# Minibinder substitutions against a Bacillaceae molybdenum cofactor guanylyltransferase

The target is molybdenum cofactor guanylyltransferase from Bacillaceae.

Target sequence: MNKSVCILAGGKSSRMGQNKSLLSIGENTVMERIVEELSHISKDIFVISNDSLLYEDPQLRCYPDIPEYQGKGPLAGLLTGLIEANREMVLLTACDMPFVSKEFALELFEMMENSQWDVCLPYFQGRSHPLFAVYHTRILHELRNCLTQDELSFKSLLQKLRVKTVTEKDLSKDLAKQLPTILFNMNTPDEYRKAKEIIHVQNNQKPY

Starting minibinder: MRSPEDEQYRARLAARLAEIRAGPERDAATAAALRRYGVFVLGDDDFAALLREHGVSYDSNDADALLEVLESWLRSP

Predicted structure:
Amino acid sequence: MNKSVCILAGGKSSRMGQNKSLLSIGENTVMERIVEELSHISKDIFVISNDSLLYEDPQLRCYPDIPEYQGKGPLAGLLTGLIEANREMVLLTACDMPFVSKEFALELFEMMENSQWDVCLPYFQGRSHPLFAVYHTRILHELRNCLTQDELSFKSLLQKLRVKTVTEKDLSKDLAKQLPTILFNMNTPDEYRKAKEIIHVQNNQKPY
Amino acid sequence: MRSPEDEQYRARLAARLAEIRAGPERDAATAAALRRYGVFVLGDDDFAALLREHGVSYDSNDADALLEVLESWLRSP
């Protein structure tokens, strides 16, 4: 109920490029997979992108970066997401994650709900995942300060916030086993091939 | 008189208010979103003054009142 979903679909500084979210794996693009999975969390689901093609899709709300912060990377996207969100808890997700999980996202929201945490941040295999994490809109002032001072790293922001680090120990065994797939990023041709293999295995296992 | 950035912020607000008005939600979360947008566009002091002029408390959860205040501000020169 008090949940929003913000998808970062790149910008001028994105290494991903807009083409990667439009790549097909199986019958759907990466973006279509993300939207289909996460739209069940909330009707307040939207994309941050400067790509005019995404602006022209009437089925998907899309916002450009705030002009003042254009070119300042994914923190600028998060700022836009927190301003445009209708709800106070916002899942931020990158658009290079074809296997995002509604179930995992809902666990992150639940850990934040009725808490004083500013961020529920996954930590897996020695790495934090700030681009699949739940942020509370109360951080907006601090985030804006970071951007104004050109402190553009998530590390700089997170050091100033109350962070719940979420690990396998916080999750059911079944969900924890899925984390390598859920948090899989598709950045290289090898990863694209791996994503297609994962889809093929998943399709053979799904009940009708 | 207004910078291109100010005109862009006003246009974003107008589009956002229209979207919220067309939708059904008028709960406390919607009111909170409107207050965040108000502070972002006008600044904290100016938004507080605007609310006072309309008899709306700074922490109001009345989404319809907040919509009217912000829409009224957009109509002002």
């Amino acid at each position: 109920m008090n949940k929003s979903v913000c998808i970062l679909a790149g910008g001028k500084s994105s290494r991903m490029g807009q083409n990667k979210s439009l790549l097909s794996i199986g019958e759907n693009t990466v973006m279509e997979r993300i939207v289909e999975e996460l739209s069940h969390i909330s009707k307040d689901i939207f994309v941050i992108s400067n790509d005019s093609l995404l602006y022209e899709d009437p089925q998907l709300r899309c916002y450009p970066d705030i002009p003042e912060y254009q070119g300042k990377g994914p923190l600028a996207g998060l700022l836009t997401g927190l301003i445009e969100a209708n709800r106070e808890m916002v899942l931020l997700t990158a658009c290079d994650m074809p296997f995002v999980s509604k179930e995992f996202a809902l666990e992150l929201f639940e850990m934040m709900e009725n808490s004083q945490w500013d961020v529920c941040l996954p930590y897996f295999q020695g790495r934090s995942h700030p681009l699949f994490a739940v942020y509370h809109t109360r951080i907006l002032h601090e985030l804006r300060n970071c951007l104004t001072q050109d402190e553009l790293s998530f590390k700089s922001l997170l050091q100033k916030l109350r962070v719940k680090t979420v690990t396998e120990k916080d999750l059911s065994k079944d969900l924890a086993k899925q984390l390598p797939t859920i948090l899989f990023n598709m950045n290289t041709p090898d990863e694209y091939r791996k994503a297609k293999e994962i889809i093929h295995v998943q399709n053979n296992q799904k009940p009708y | 008189m207004r910078s291109p950035e100010d005109e862009q912020y006003r246009a974003r607000l107008a589009a956002r208010l229209a979207e919220i008005r067309a939708g059904p939600e008028r709960d406390a979360a919607t009111a909170a979103a409107l207050r965040r947008y108000g502070v972002f566009v006008l600044g904290d002091d100016d938004f507080a003054a605007l609310l006072r002029e309309h008899g709306v408390s700074y922490d109001s959860n009345d989404a319809d009142a907040l919509l009217e205040v912000l829409e009224s501000w957009l109509r002002s020169p």

All structures here are computer models, and every effect on binding is predicted from them rather than measured.

## Step 1: R36K

Against the starting design, which is the first reference, R36K is predicted to be very harmful. In the binder's second helix, R36 hydrogen-bonds to target T137 and the backbone of L82 and A85, and lies against T137 and L140. The lysine variant cannot be placed reliably on the target. Lysine keeps the charge, so the site probably depends on arginine's reach and its several hydrogen-bond donors.

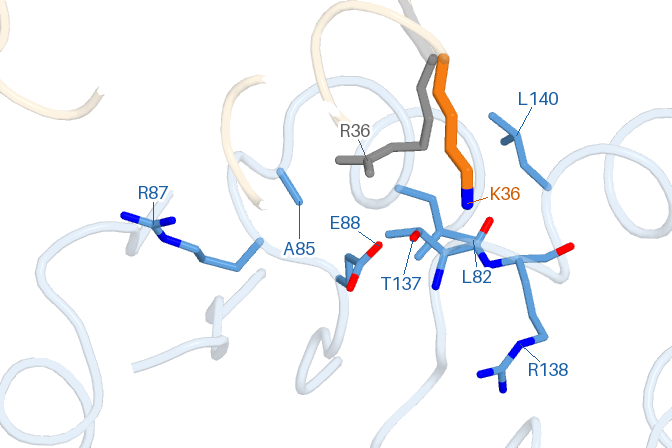
R36K overlaid on the reference pose near target L82, A85, T137 and L140, with the old side chain gray, the new one orange and target residues blue. Each close-up shows one of several predicted models, with close polar atoms joined by dashes; the text goes by what most predictions agree on, which may be fewer bonds.

## Step 2: R12Y

R12Y, in the first helix, is expected to hurt badly. R12 forms a salt bridge with target E84, hydrogen-bonds to the P64 backbone and rests on I66. With tyrosine, no dependable binding mode emerges. A rigid, neutral ring presumably cannot replace a flexible cation that serves both an acid and a backbone carbonyl.

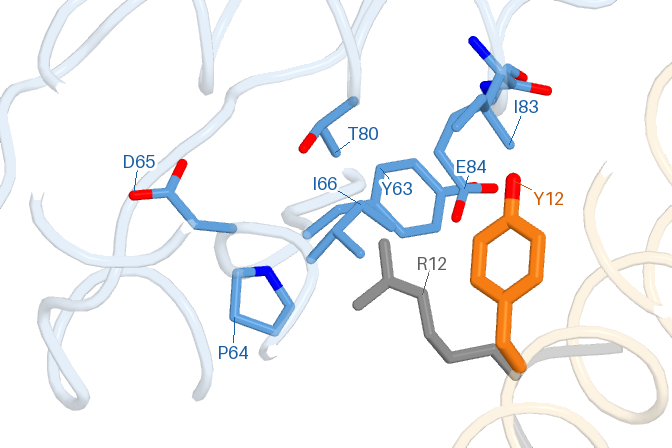
R12Y overlaid on the reference pose, with target P64, I66 and E84.

## Step 3: A29Q

A29Q is predicted to improve binding greatly. In the second helix, A29 touches only target R87. Glutamine keeps that contact, extends to N2 and E88, and hydrogen-bonds to both the side chain and backbone of E88. Its length and amide group seem well suited to these polar loops. This variant becomes the reference.

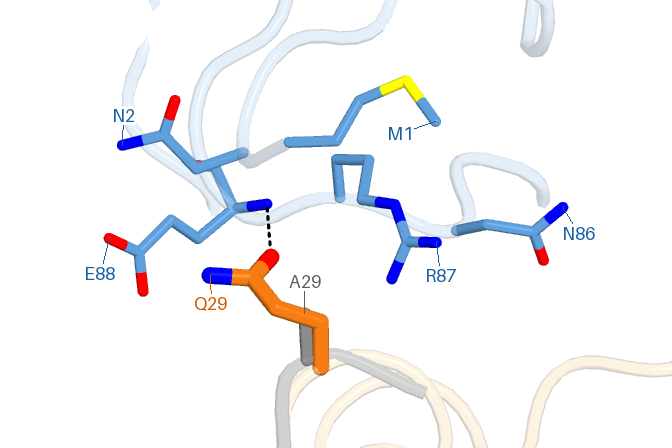
A29Q beside target N2, R87 and E88.

## Step 4: Q29N and A33V

Together, Q29N and A33V are predicted to impair binding severely. The shorter N29 hydrogen-bonds to target R87 but no longer reaches N2 or E88. V33, a turn along the helix, meets target N86 as alanine does. Binder E25 and D27 also lose their salt bridges to R87. The shortened amide is a plausible cause, though the two effects cannot be separated. Neither substitution is kept.

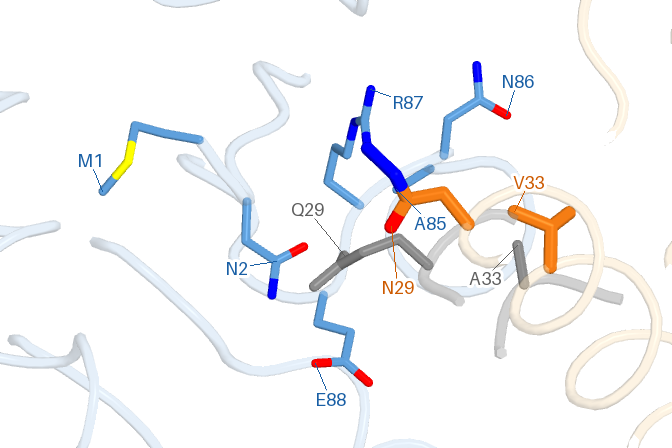
Q29N and A33V with target N2, N86, R87 and E88.

## Step 5: R12Y

Tried on the reference that carries Q29, R12Y is again expected to be very harmful. The arginine's links to target P64, I66 and E84 are given up, and the binder's placement becomes uncertain. The added contacts at position 29 apparently cannot compensate.

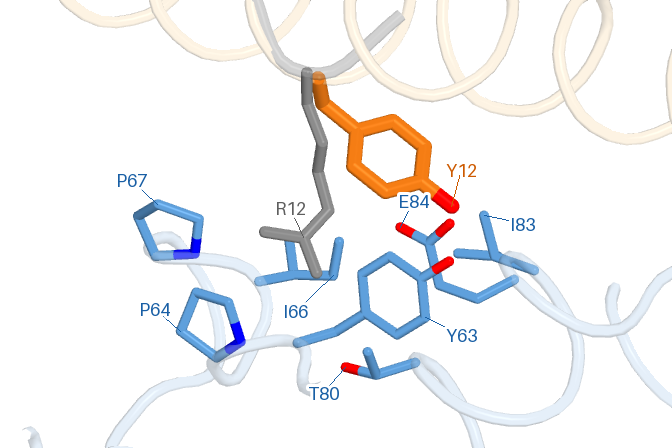
R12Y overlaid on the reference pose, near target P64, I66 and E84.

## Step 6: R16N

A large loss of binding is predicted for R16N. From the first helix, R16 makes a salt bridge with target E84 and hydrogen-bonds to its backbone and to N86, although it sits close to the similarly charged R61. Asparagine would relieve that repulsion, yet the variant has no trustworthy pose. The long, charged link to E84 probably outweighs the cost of approaching R61.

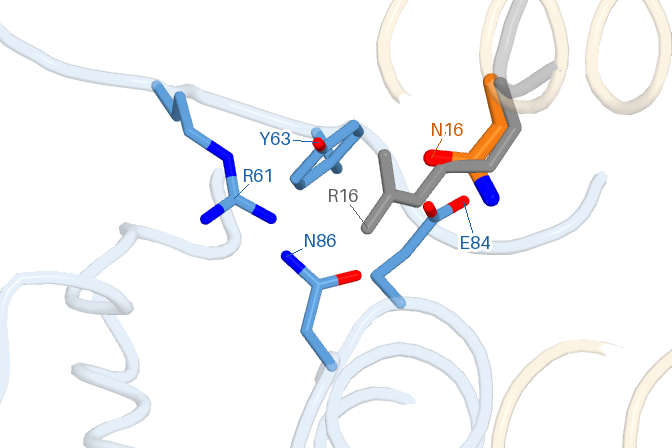
R16N among target R61, Y63, E84 and N86.

## Step 7: E25Q and Q29A

The combination of E25Q and Q29A is expected to hurt considerably. In the loop after the binder's first helix, E25Q reduces a salt bridge with target R87 to a hydrogen bond. A29 retains the R87 contact but gives up N2 and E88. Reversing step 3 could explain the loss alone, so the value of the charge on E25 stays unresolved. The reference is unchanged.

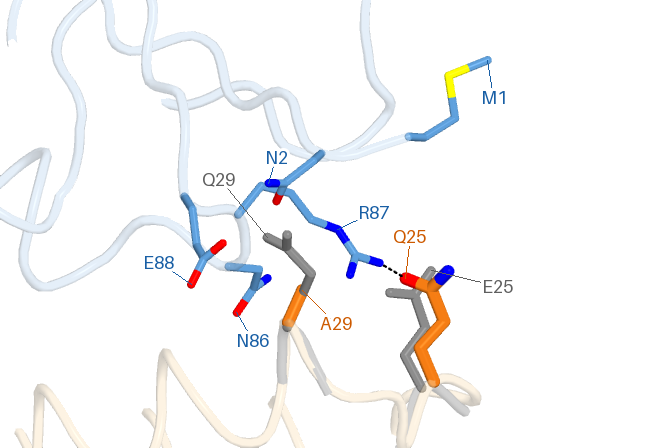
E25Q and Q29A near target N2, R87 and E88.

## Step 8: Q29P and A33L

Binding is predicted to be strongly impaired by Q29P with A33L, and no reliable complex results. Proline removes the amide that bonds to target E88 and may distort the second helix, while leucine may crowd target N86. Either could be responsible, and both are discarded.

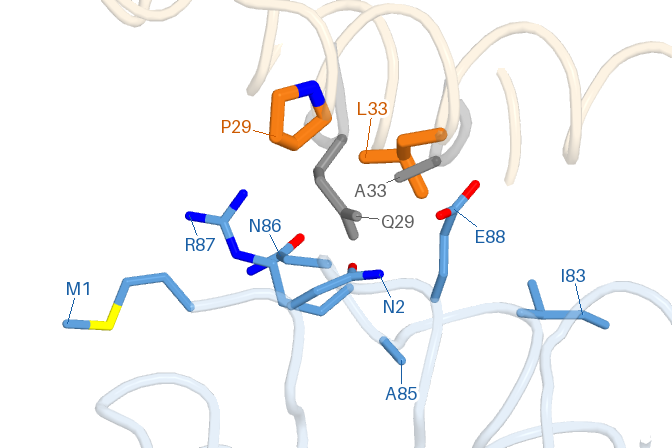
Q29P and A33L with target N2, N86, R87 and E88.

## Step 9: E5L

E5L is predicted to be helpful. Early in the first helix, E5 makes no lasting contact with the target, whereas leucine settles against target E68. The gain may come from added nonpolar contact, from removing a negative charge near that glutamate, or from both. L5 joins Q29 in the reference.

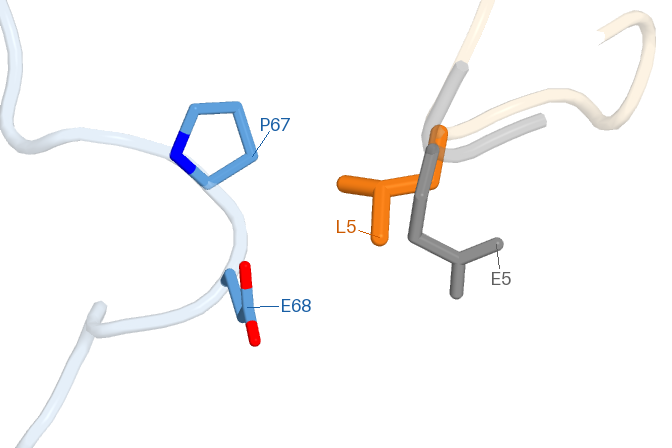
E5L next to target P67 and E68.

## Step 10: F40V

F40V is expected to hurt binding sharply. At the far end of the second helix, F40 lies against target I66, I83 and R144, and its backbone hydrogen-bonds to R144. Valine keeps I66 and I83 and reaches L79 and L140, but loses R144.

Elsewhere, binder L5 and Y9 lose their interactions with target E68 and Q8 leaves P67, despite new contacts from Y9, R16 and R36. The smaller side chain may let the binder shift when nothing else holds R144. F40 stays.

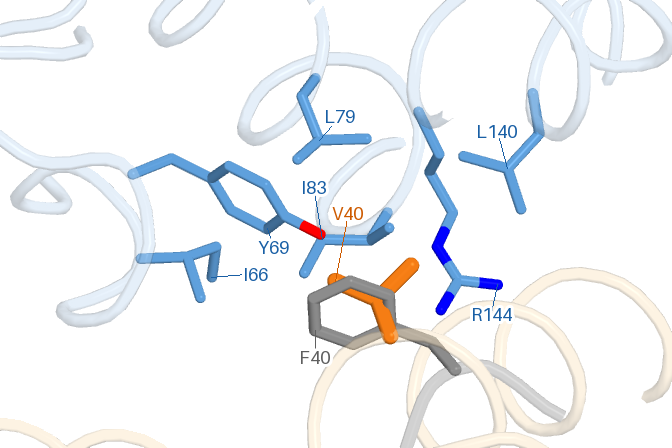
F40V among target I66, L79, I83, L140 and R144.

## Step 11: D44E

D44E is predicted to be harmless, with no clear benefit. Neither acid at this position in the third helix engages the target consistently, so the extra length seems to offer nothing. The reference keeps D44.

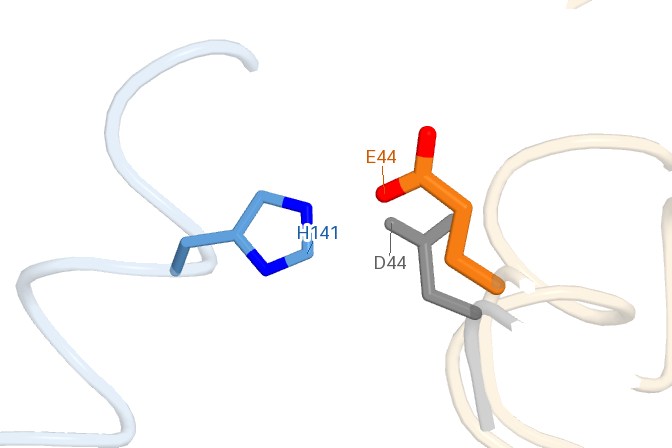
D44E near target H141.

## Step 12: A33G

For A33G, the prediction is impaired binding. Removing the methyl group loses the contact with target N86, and glycine may also loosen the second helix. Binder R36 gains a hydrogen bond to the target L82 backbone, apparently too little to compensate. A33 is retained.

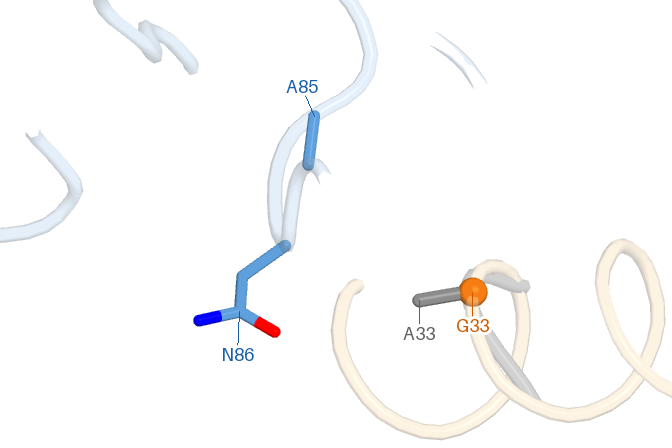
A33G opposite target A85 and N86.

## Step 13: I20H

I20H is expected neither to help nor to hurt. Late in the first helix, isoleucine and histidine both only graze target N86. Binder R16 adds a contact with target E84, to no evident effect. Position 20 looks peripheral, and I20 stays.

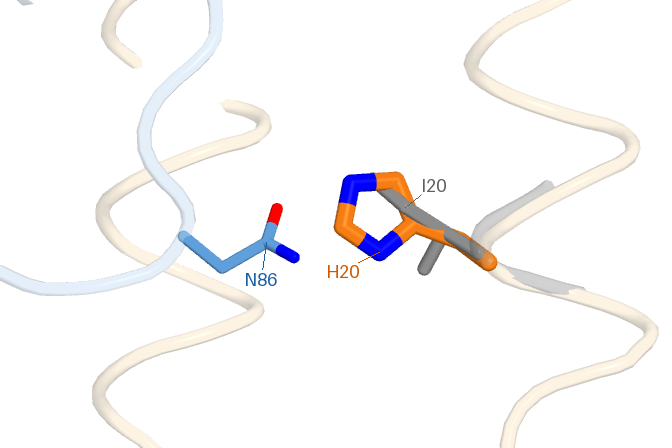
I20H beside target N86.

## Step 14: A15R and V69A

A15R paired with V69A is predicted to improve binding. In the first helix, A15 has no persistent target contact, but arginine hydrogen-bonds to the backbone of target C62 and lies along Y63. Position 69, in the fourth helix, stays out of the interface with either residue. The contacts point to R15, although it is not tested alone. Both substitutions enter the reference.

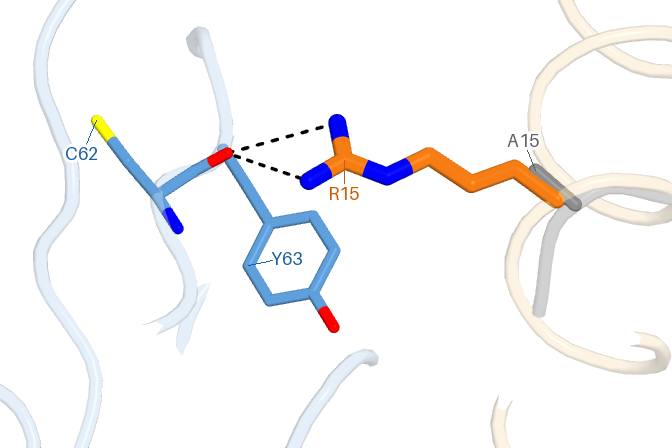
A15R with target C62 and Y63.

## Step 15: V39S and F40V

Combined, V39S and F40V are predicted to leave binding about the same. V39 has no stable target contact, whereas serine hydrogen-bonds to target R144 through both side chain and backbone. V40 touches target I66, I83, L140 and R144, but lacks phenylalanine's L79 contact and backbone bond to R144. Contacts also shift at binder Y9 and R16, and Q29 loses its bond to the target E88 side chain.

S39 may offset the loss seen in step 10 by holding R144, but the reference has also changed since then. The pair is not adopted.

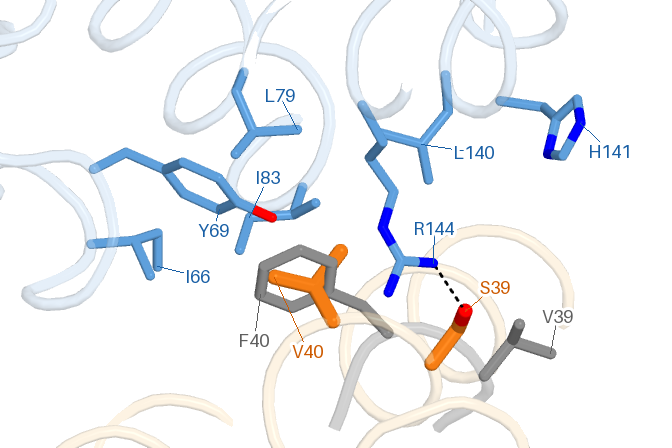
V39S and F40V near target I66, L79, I83, L140 and R144.

## The final design

The best design is the reference from step 14, carrying E5L, A15R, A29Q and V69A. It is predicted to bind far better than the starting design, and its interface is modelled with confidence. In this complex, binder L5 rests on target P67 rather than E68.

Final sequence: MRSPLDEQYRARLARRLAEIRAGPERDAQTAAALRRYGVFVLGDDDFAALLREHGVSYDSNDADALLEALESWLRSP

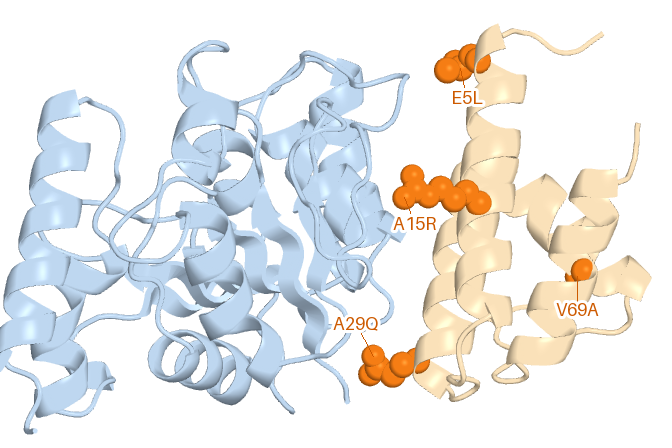
The whole final complex, with the target pale blue, the binder pale orange and the side chains that differ from the start as orange spheres.

## What this target wants

The predictions favor three arginines on the binder: R12 and R16 converging on target E84, and R36 bonding to backbone around A85. They also favor glutamine at 29, long enough to reach target E88, and alanine at 33 against N86. The nonpolar patch around target I66 and I83 suits F40, with valine tolerated only in the variant that also has S39.

At the edges, the models prefer leucine to glutamate at binder position 5, and probably arginine at 15. Binder Y9 and Y37 bond to target E68 and E84, and E25 and D27 pair with R87, though none is tested alone.

The predictions argue against lysine at 36, tyrosine at 12, asparagine at 16, glycine at 33, shorter side chains at 29 and F40V by itself. The substitutions tried at 20 and 44 make little predicted difference.